# Substitutions in a nanobody against a Dickeya GIY-YIG domain-containing protein

Target, a GIY-YIG domain-containing protein from Dickeya: MCKKAKFQPWINLTKRQDIAEKHLQGVYMIAMGDTAPADCHITNKSIIYIGETTNQTLGKRIRQFAVSAFNEKPGHSGGNTFRKNNKEEFGNVPETMLWVSVCPIPIDGICASAYIRYLERRQILKFVRAHDKLPRCNRK

Starting nanobody, numbered sequentially along the chain: DVQLQASGGGSVQAGGSLRLSCVASQNILDFLVMGWYRQVPGSQRERVALIASSHPNYAGSVEGRFTISRDNAKNSIYLQMNNLKPEDSAVYYCRALNVNAYWGQGTQVTVSS

Folding the sequences together gives this model.
């Protein structure tokens, strides 16, 4: 039975190869700080990006974020926004300051993509209701 | 709402030192980034130094002379300014960033040659 979205414990972005169930699709969030955030709540103020993937694995999509954020490859819009903000506002923080948490969705079939997009939009809505703004690296 | 109280400005001769302080009204762990900007009349505020958690970043014109630090227990950040030059004269502003940007009131730094 599919339960409420459960985000896994935070993993440093440089150790993204260790993400459990990274072969699945789903929703993920990125946070910034020296240490992992204290909780995995979607309203955590450290969260800078909330994303989804329906055509690729979580592992591949999160790698695309990291490459766009730190290696100037234009493959991930959230990563591109992070790169701009990092230069302009964050002070060129290293990848070791980013943390990722995933919510894998092990659902097959036609409805999986619609459900994952709905779930991501719902997570963004929760964040916006808590803070009156998008995460700083989300454009929409 | 968030309040940032900056202090420590003043007048010094070139080569002197000053230390700016900024005290936040809330836990500074709630911010992604804090830092110092400065402004001379007729110009935009320019970045001087940022600190994201324990990671500092400096404008090139101040690197090696200025040091930003934070003290979580005192909800404060600091800017130690050494070997001051006349071009460092400006109003210095503390800034804190999370989903919003918050600004402190400025503190004047004047460096005479």

All structures and binding effects described here are computed predictions, not measurements.

## 1. H55R

H55R, in CDR2, is predicted to diminish binding sharply. The binder's His55 hydrogen-bonds to the backbone of target Gly91 and Asn92 and rests against Val93, Pro94 and Met97. A compact ring that offers both polar atoms and a flat face probably suits this loop better than a long, charged chain. The mutant has no reliable modelled pose, however, and the starting design remains the current lead.

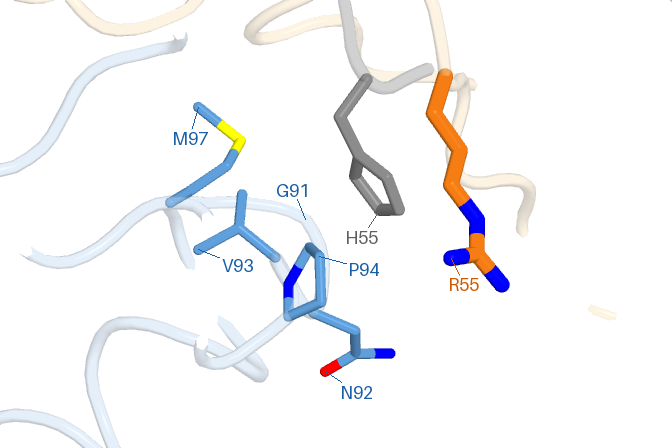
H55R beside target Gly91, Asn92, Val93, Pro94 and Met97, with the old side chain gray, the new one orange and target residues blue. These views use one predicted model apiece and draw its polar contacts as dashes; only those that persist from model to model count as bonds in the text.

## 2. S54N

With S54N, also in CDR2, predicted binding is stronger. Serine and asparagine both hydrogen-bond to target Asp34 through side chain and backbone. Elsewhere, the binder's Asp30 loses its contact and salt bridge with target Lys45, so the contacts offer no obvious reason for the gain. This mutant becomes the current lead.

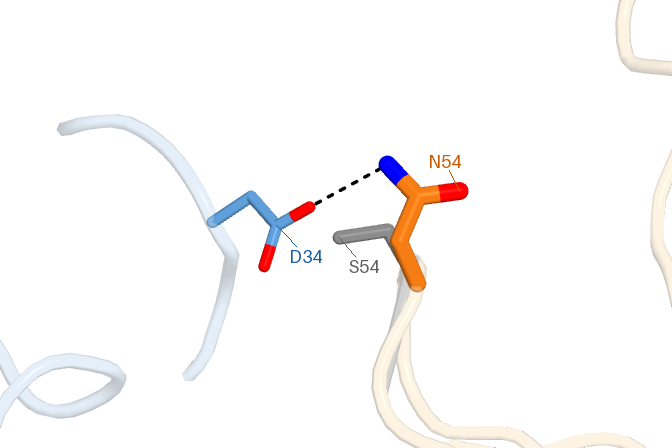
S54N next to target Asp34.

## 3. V99P

The CDR3 substitution V99P weakens predicted binding, and valine stays. Proline preserves valine's contacts with target Phe127 and His131, along with the backbone hydrogen bond to Arg136. Its ring may restrict the binder's loop unfavorably, though the contacts themselves do not show the cost.

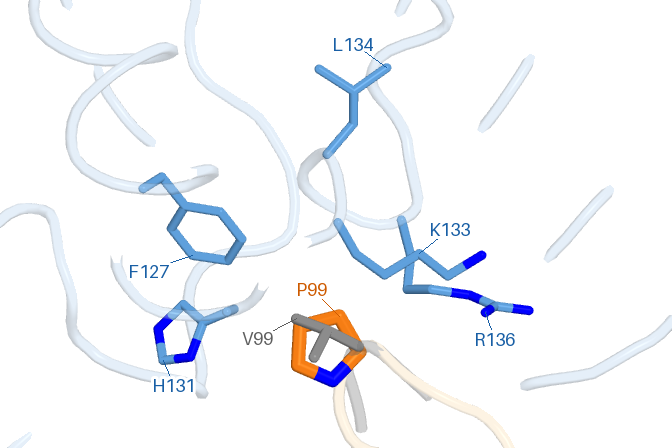
V99P with target Phe127, His131, Lys133, Leu134 and Arg136.

## 4. N100G

N100G, the next position in CDR3, is predicted to boost binding. Asparagine lies against target Lys133, whereas glycine only grazes Lys133 and Arg136. Since direct contact shrinks, any benefit may come from extra backbone freedom or less crowding. Gly100 joins Asn54 in the current lead.

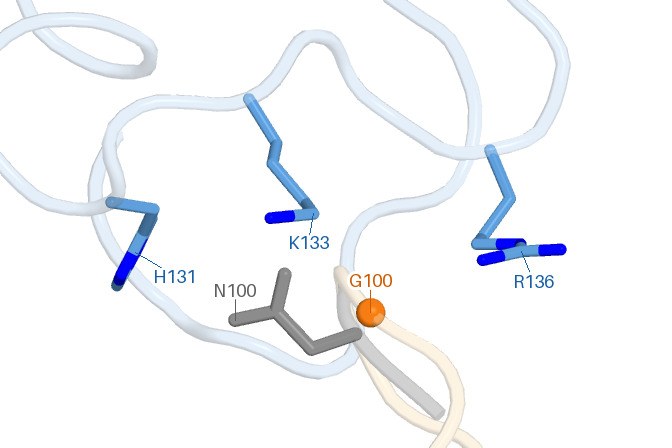
N100G near target His131, Lys133 and Arg136.

## 5. H55R

On this updated background, H55R again makes predicted binding much weaker. Arginine touches target Pro94 and Met97, as histidine does in the current lead. But the binder's Arg47 loses its hydrogen bond to the backbone of target Lys87, and Leu50 leaves target Glu89. New contacts, from binder Ala52 to target Met97 and binder Val99 to target Lys45, do not compensate. Arginine seems to be accommodated only by disturbing the surrounding interface, and histidine is kept.

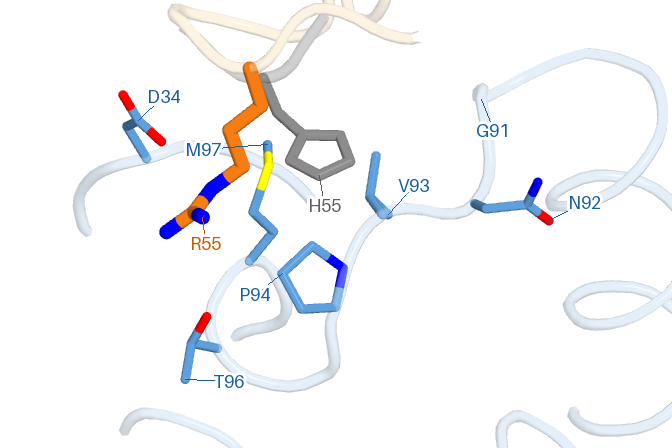
H55R among target Asp34, Gly91, Asn92, Val93, Pro94, Thr96 and Met97.

## 6. S53G

Predicted binding strengthens with S53G in CDR2. Serine touches target Asp34 and hydrogen-bonds to its backbone, while glycine barely reaches Asp34 or Met97. In exchange, the binder's Asn54 settles against Asp34, and its Val99 gains contact with target Lys45. Glycine plausibly lets the loop seat itself better, which could outweigh the lost hydrogen bond. The current lead now carries Gly53, Asn54 and Gly100.

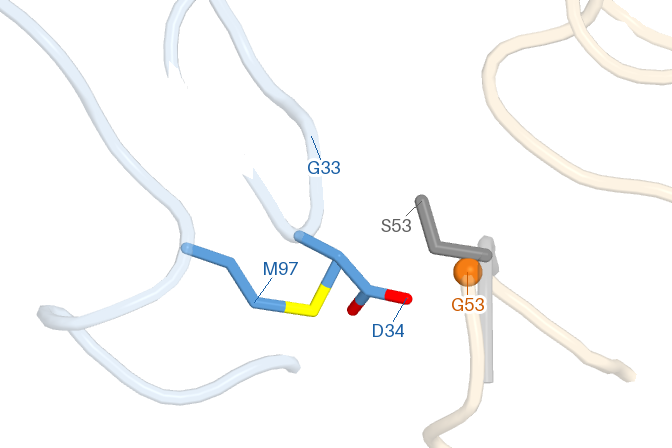
S53G beside target Gly33, Asp34 and Met97.

## 7. L50F

L50F, in CDR2, is predicted to diminish binding. Both side chains lie against target Glu89 and Gly91, so the larger ring finds no new partner. The binder's Arg95 gains a hydrogen bond to the Glu89 backbone and moves clear of target Arg136, but its His55 loses the hydrogen bond to the Gly91 backbone. The extra bulk may shift the binder against this target loop. Leucine stays.

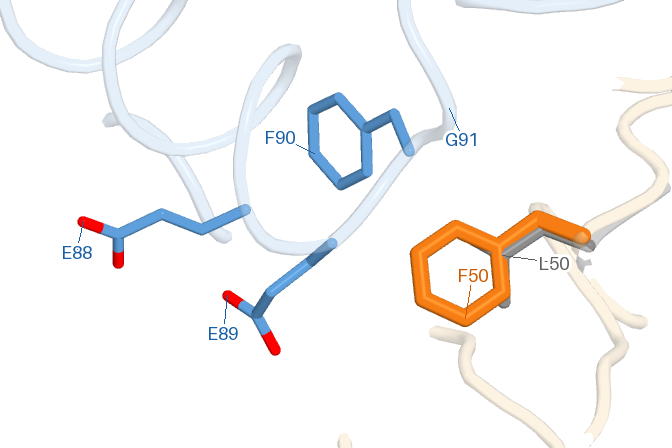
L50F against target Glu88, Glu89, Phe90 and Gly91.

## 8. N54S

Restoring serine with N54S leaves predicted binding essentially unchanged. The side-chain and backbone hydrogen bonds to target Asp34 survive, and only asparagine's additional close contact goes. Its earlier advantage is not evident in this glycine-containing background, where either small polar residue appears to serve. The current lead keeps Asn54.

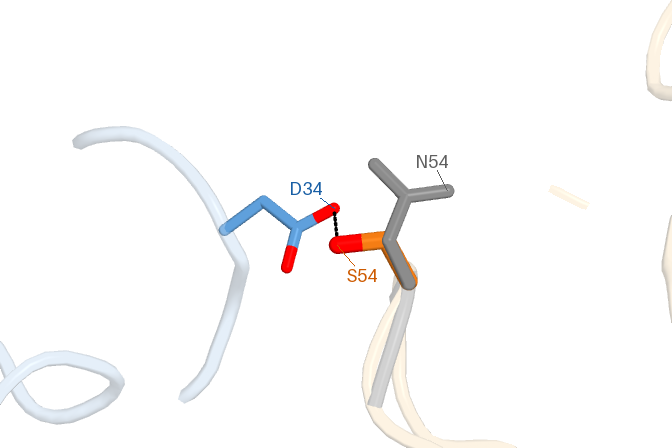
N54S next to target Asp34.

## 9. G100N

The reversion G100N also has little effect on predicted binding. Asparagine regains the contact with target Lys133 that glycine scarcely makes, while the binder's Val99 loses touch with target Lys45. These changes may offset each other, and glycine's earlier benefit seems to depend on the rest of the sequence. Gly100 is retained.

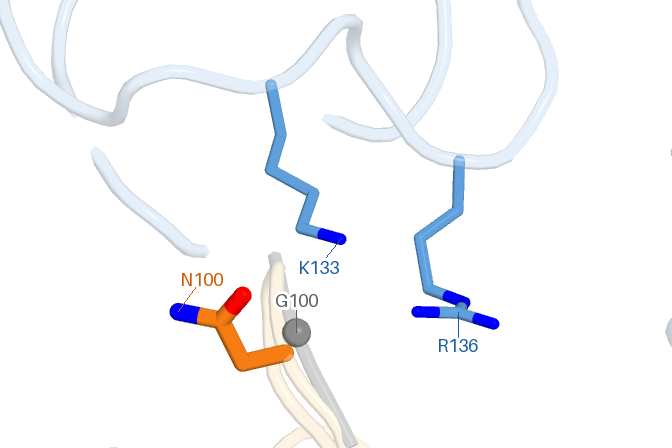
G100N near target Lys133 and Arg136.

## 10. N98D

With N98D in CDR3, predicted binding stays about level. Asparagine only brushes target Lys45 and Arg136, whereas aspartate forms a salt bridge with Lys45. Target Arg136 also gains a contact from binder Leu32 and a hydrogen bond with the backbone of binder Gly100, while binder Val99 parts from Lys45. The charge pair may repay little more than the cost of shedding water. The substitution is not adopted.

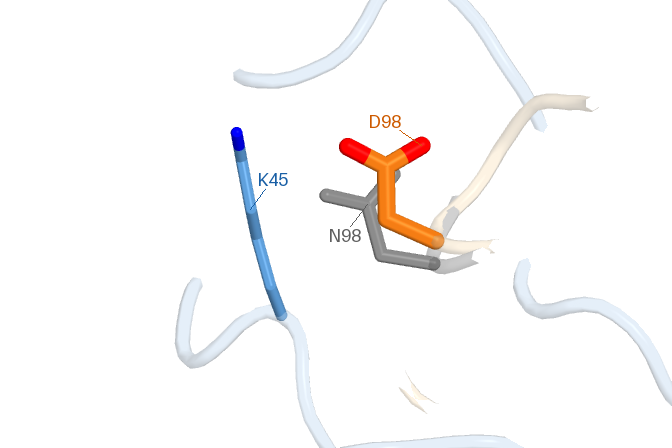
N98D beside target Lys45.

## 11. A101T

A101T, in CDR3, is predicted to be roughly neutral. Threonine hydrogen-bonds to target Arg136, which alanine hardly reaches. The backbone of binder Asn98 bonds to Arg136 too, and binder Ala52 meets target Met97. Meanwhile the binder's Arg95 moves away from Arg136 and trades its salt bridge with target Glu89 for a hydrogen bond to that residue's backbone. This looks like an even exchange of polar interactions, and the current lead stands.

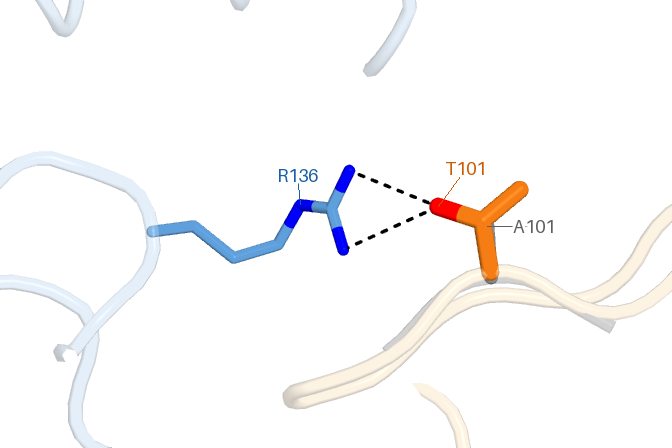
A101T next to target Arg136.

## 12. D30L

Predicted binding hardly moves with D30L in CDR1. The binder's Asp30 is by now only marginally in contact with target Lys45, and leucine is no more engaged. A new contact between binder Ala52 and target Met97 brings no evident benefit. Position 30 appears peripheral enough to accept either a charged or a hydrophobic residue, and aspartate remains.

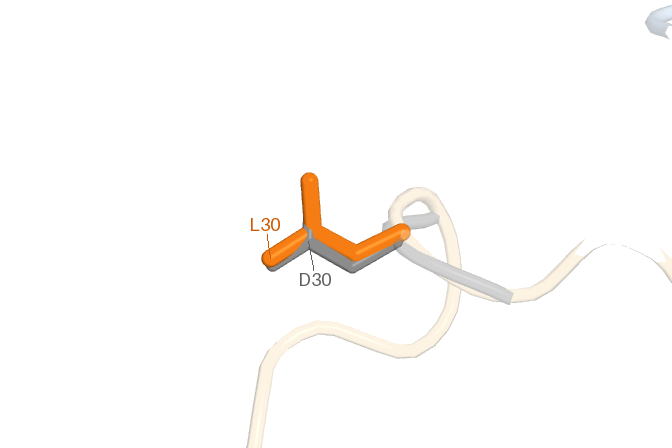
D30L, with no target residue close enough to be drawn.

## 13. R95P

R95P, at the base of CDR3, is predicted to diminish binding severely. The binder's Arg95 forms a salt bridge with target Glu89, despite sitting near the like charge of target Arg136. The mutant cannot be placed on the target with confidence. Because the A101T mutant loses this salt bridge at no net cost, proline probably does further harm, perhaps by distorting the strand leading into CDR3. Arginine is kept.

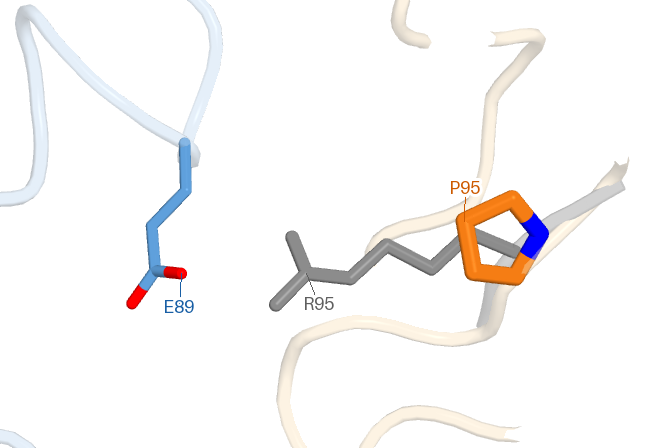
R95P near target Glu89, with the mutant laid onto the earlier design's pose.

## 14. A52F

Predicted binding is far weaker with A52F in CDR2. Alanine sits just at the edge of contact with target Asp34, Phe90, Val93 and Met97, and modelling gives no dependable complex for phenylalanine. The likely reading is that this enclosed space is too small for an aromatic ring, however hydrophobic some of its walls are. Ala52 stays.

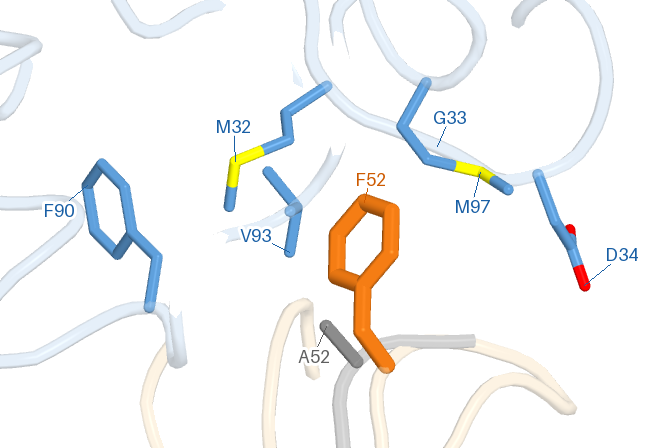
A52F surrounded by target Met32, Gly33, Asp34, Phe90, Val93 and Met97.

## 15. L32S

The CDR1 substitution L32S is predicted to diminish binding. The binder's leucine nestles against target Met32, Ser46 and Ile48, while serine keeps only a glancing contact with the methionine. A short polar side chain presumably leaves this largely hydrophobic patch uncovered, so the current lead retains leucine.

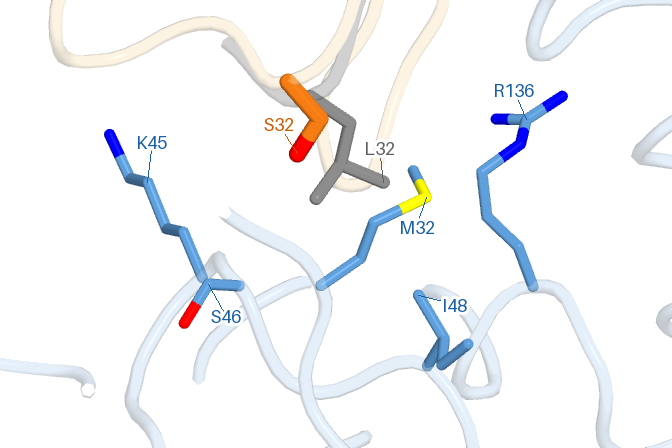
L32S facing target Met32, Lys45, Ser46, Ile48 and Arg136.

## 16. N57R

With N57R in CDR2, predicted binding is weaker. Like asparagine, arginine touches target Gly91 and hydrogen-bonds to its backbone. However, binder Leu50 loses contact with target Glu89 and Gly91, and binder His55 loses its hydrogen bond to Gly91. A new bond from the backbone of binder Asn98 to target Arg136 does not make up for this. The longer side chain may hold its neighbors off the target loop, and Asn57 is kept.

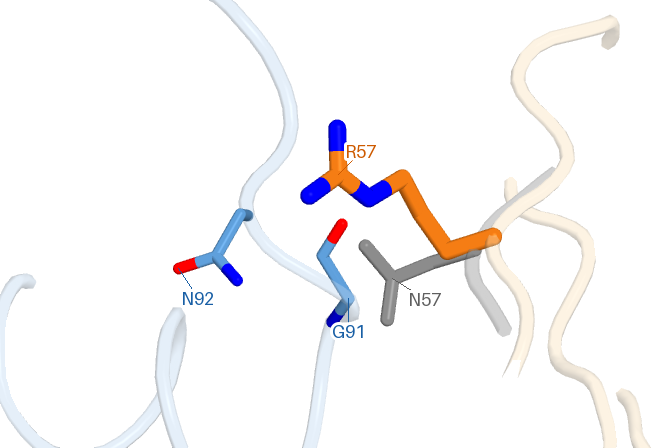
N57R beside target Gly91 and Asn92.

## 17. L97Q

L97Q, in CDR3, lowers predicted binding. Leucine lies against target Glu89, Phe90 and Arg136, and glutamine replaces these contacts with a hydrogen bond to Glu89. Binder Leu50 also comes away from target Glu89 and Gly91, and binder Arg95 loses its salt bridge to Glu89. Leucine's nonpolar bulk seems to support this whole cluster in a way the amide cannot, so it stays.

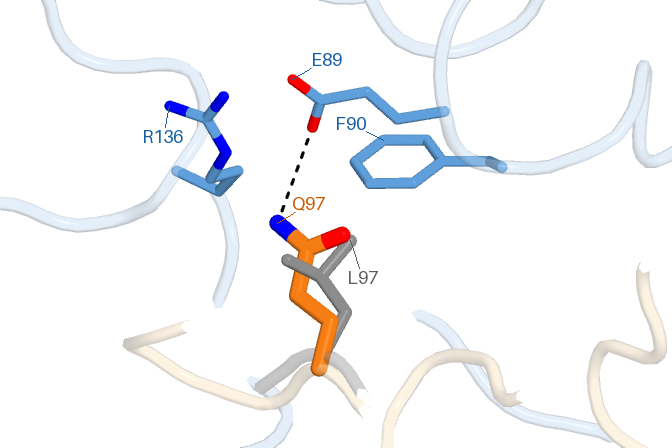
L97Q with target Glu89, Phe90 and Arg136.

## What the target wants from a binder

The best design overall is mutant 6, which carries S53G, S54N and N100G. Its modelled interface is confident, and its predicted binding is much stronger than that of the starting nanobody.

Final sequence: DVQLQASGGGSVQAGGSLRLSCVASQNILDFLVMGWYRQVPGSQRERVALIAGNHPNYAGSVEGRFTISRDNAKNSIYLQMNNLKPEDSAVYYCRALNVGAYWGQGTQVTVSS

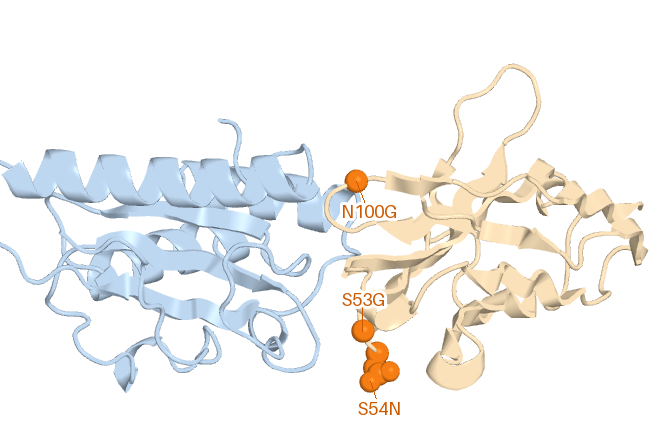
The final complex, with the target pale blue, the binder pale orange and the side chains that differ from the start shown as orange spheres.

The predictions favor a close fit along the target's stretch from Lys87 to Pro94. The binder's His55 and Asn57 supply compact hydrogen-bonding groups for its exposed backbone, and framework Arg47 reaches the backbone of Lys87 and Glu88. Binder Leu50 and Leu97 provide medium-sized aliphatic surfaces around target Glu89, Phe90 and Gly91, while binder Val33 adjoins Phe90 and Arg95 pairs with Glu89. The roles of Val33 and Arg47 rest on modelled contacts alone.

On the flanks, the predictions favor leucine at binder position 32 for the target's Met32 and Ile48, and valine at binder position 99 for the target's Phe127 and His131. Target Asp34 is served by a small hydrogen-bond donor at position 54, with glycine preferred at 53. Asn54 and Gly100 each help when introduced, but either can later be reverted singly with little predicted effect.

The changes to avoid are aromatic bulk at binder positions 50 and 52, arginine at 55 and 57, proline at 95 and 99, and polar replacements for Leu32 and Leu97. An added salt bridge at 98 or hydrogen bond at 101 brings no predicted gain, so the models favor preserving the fit of the central contacts over adding polar ones at the edge.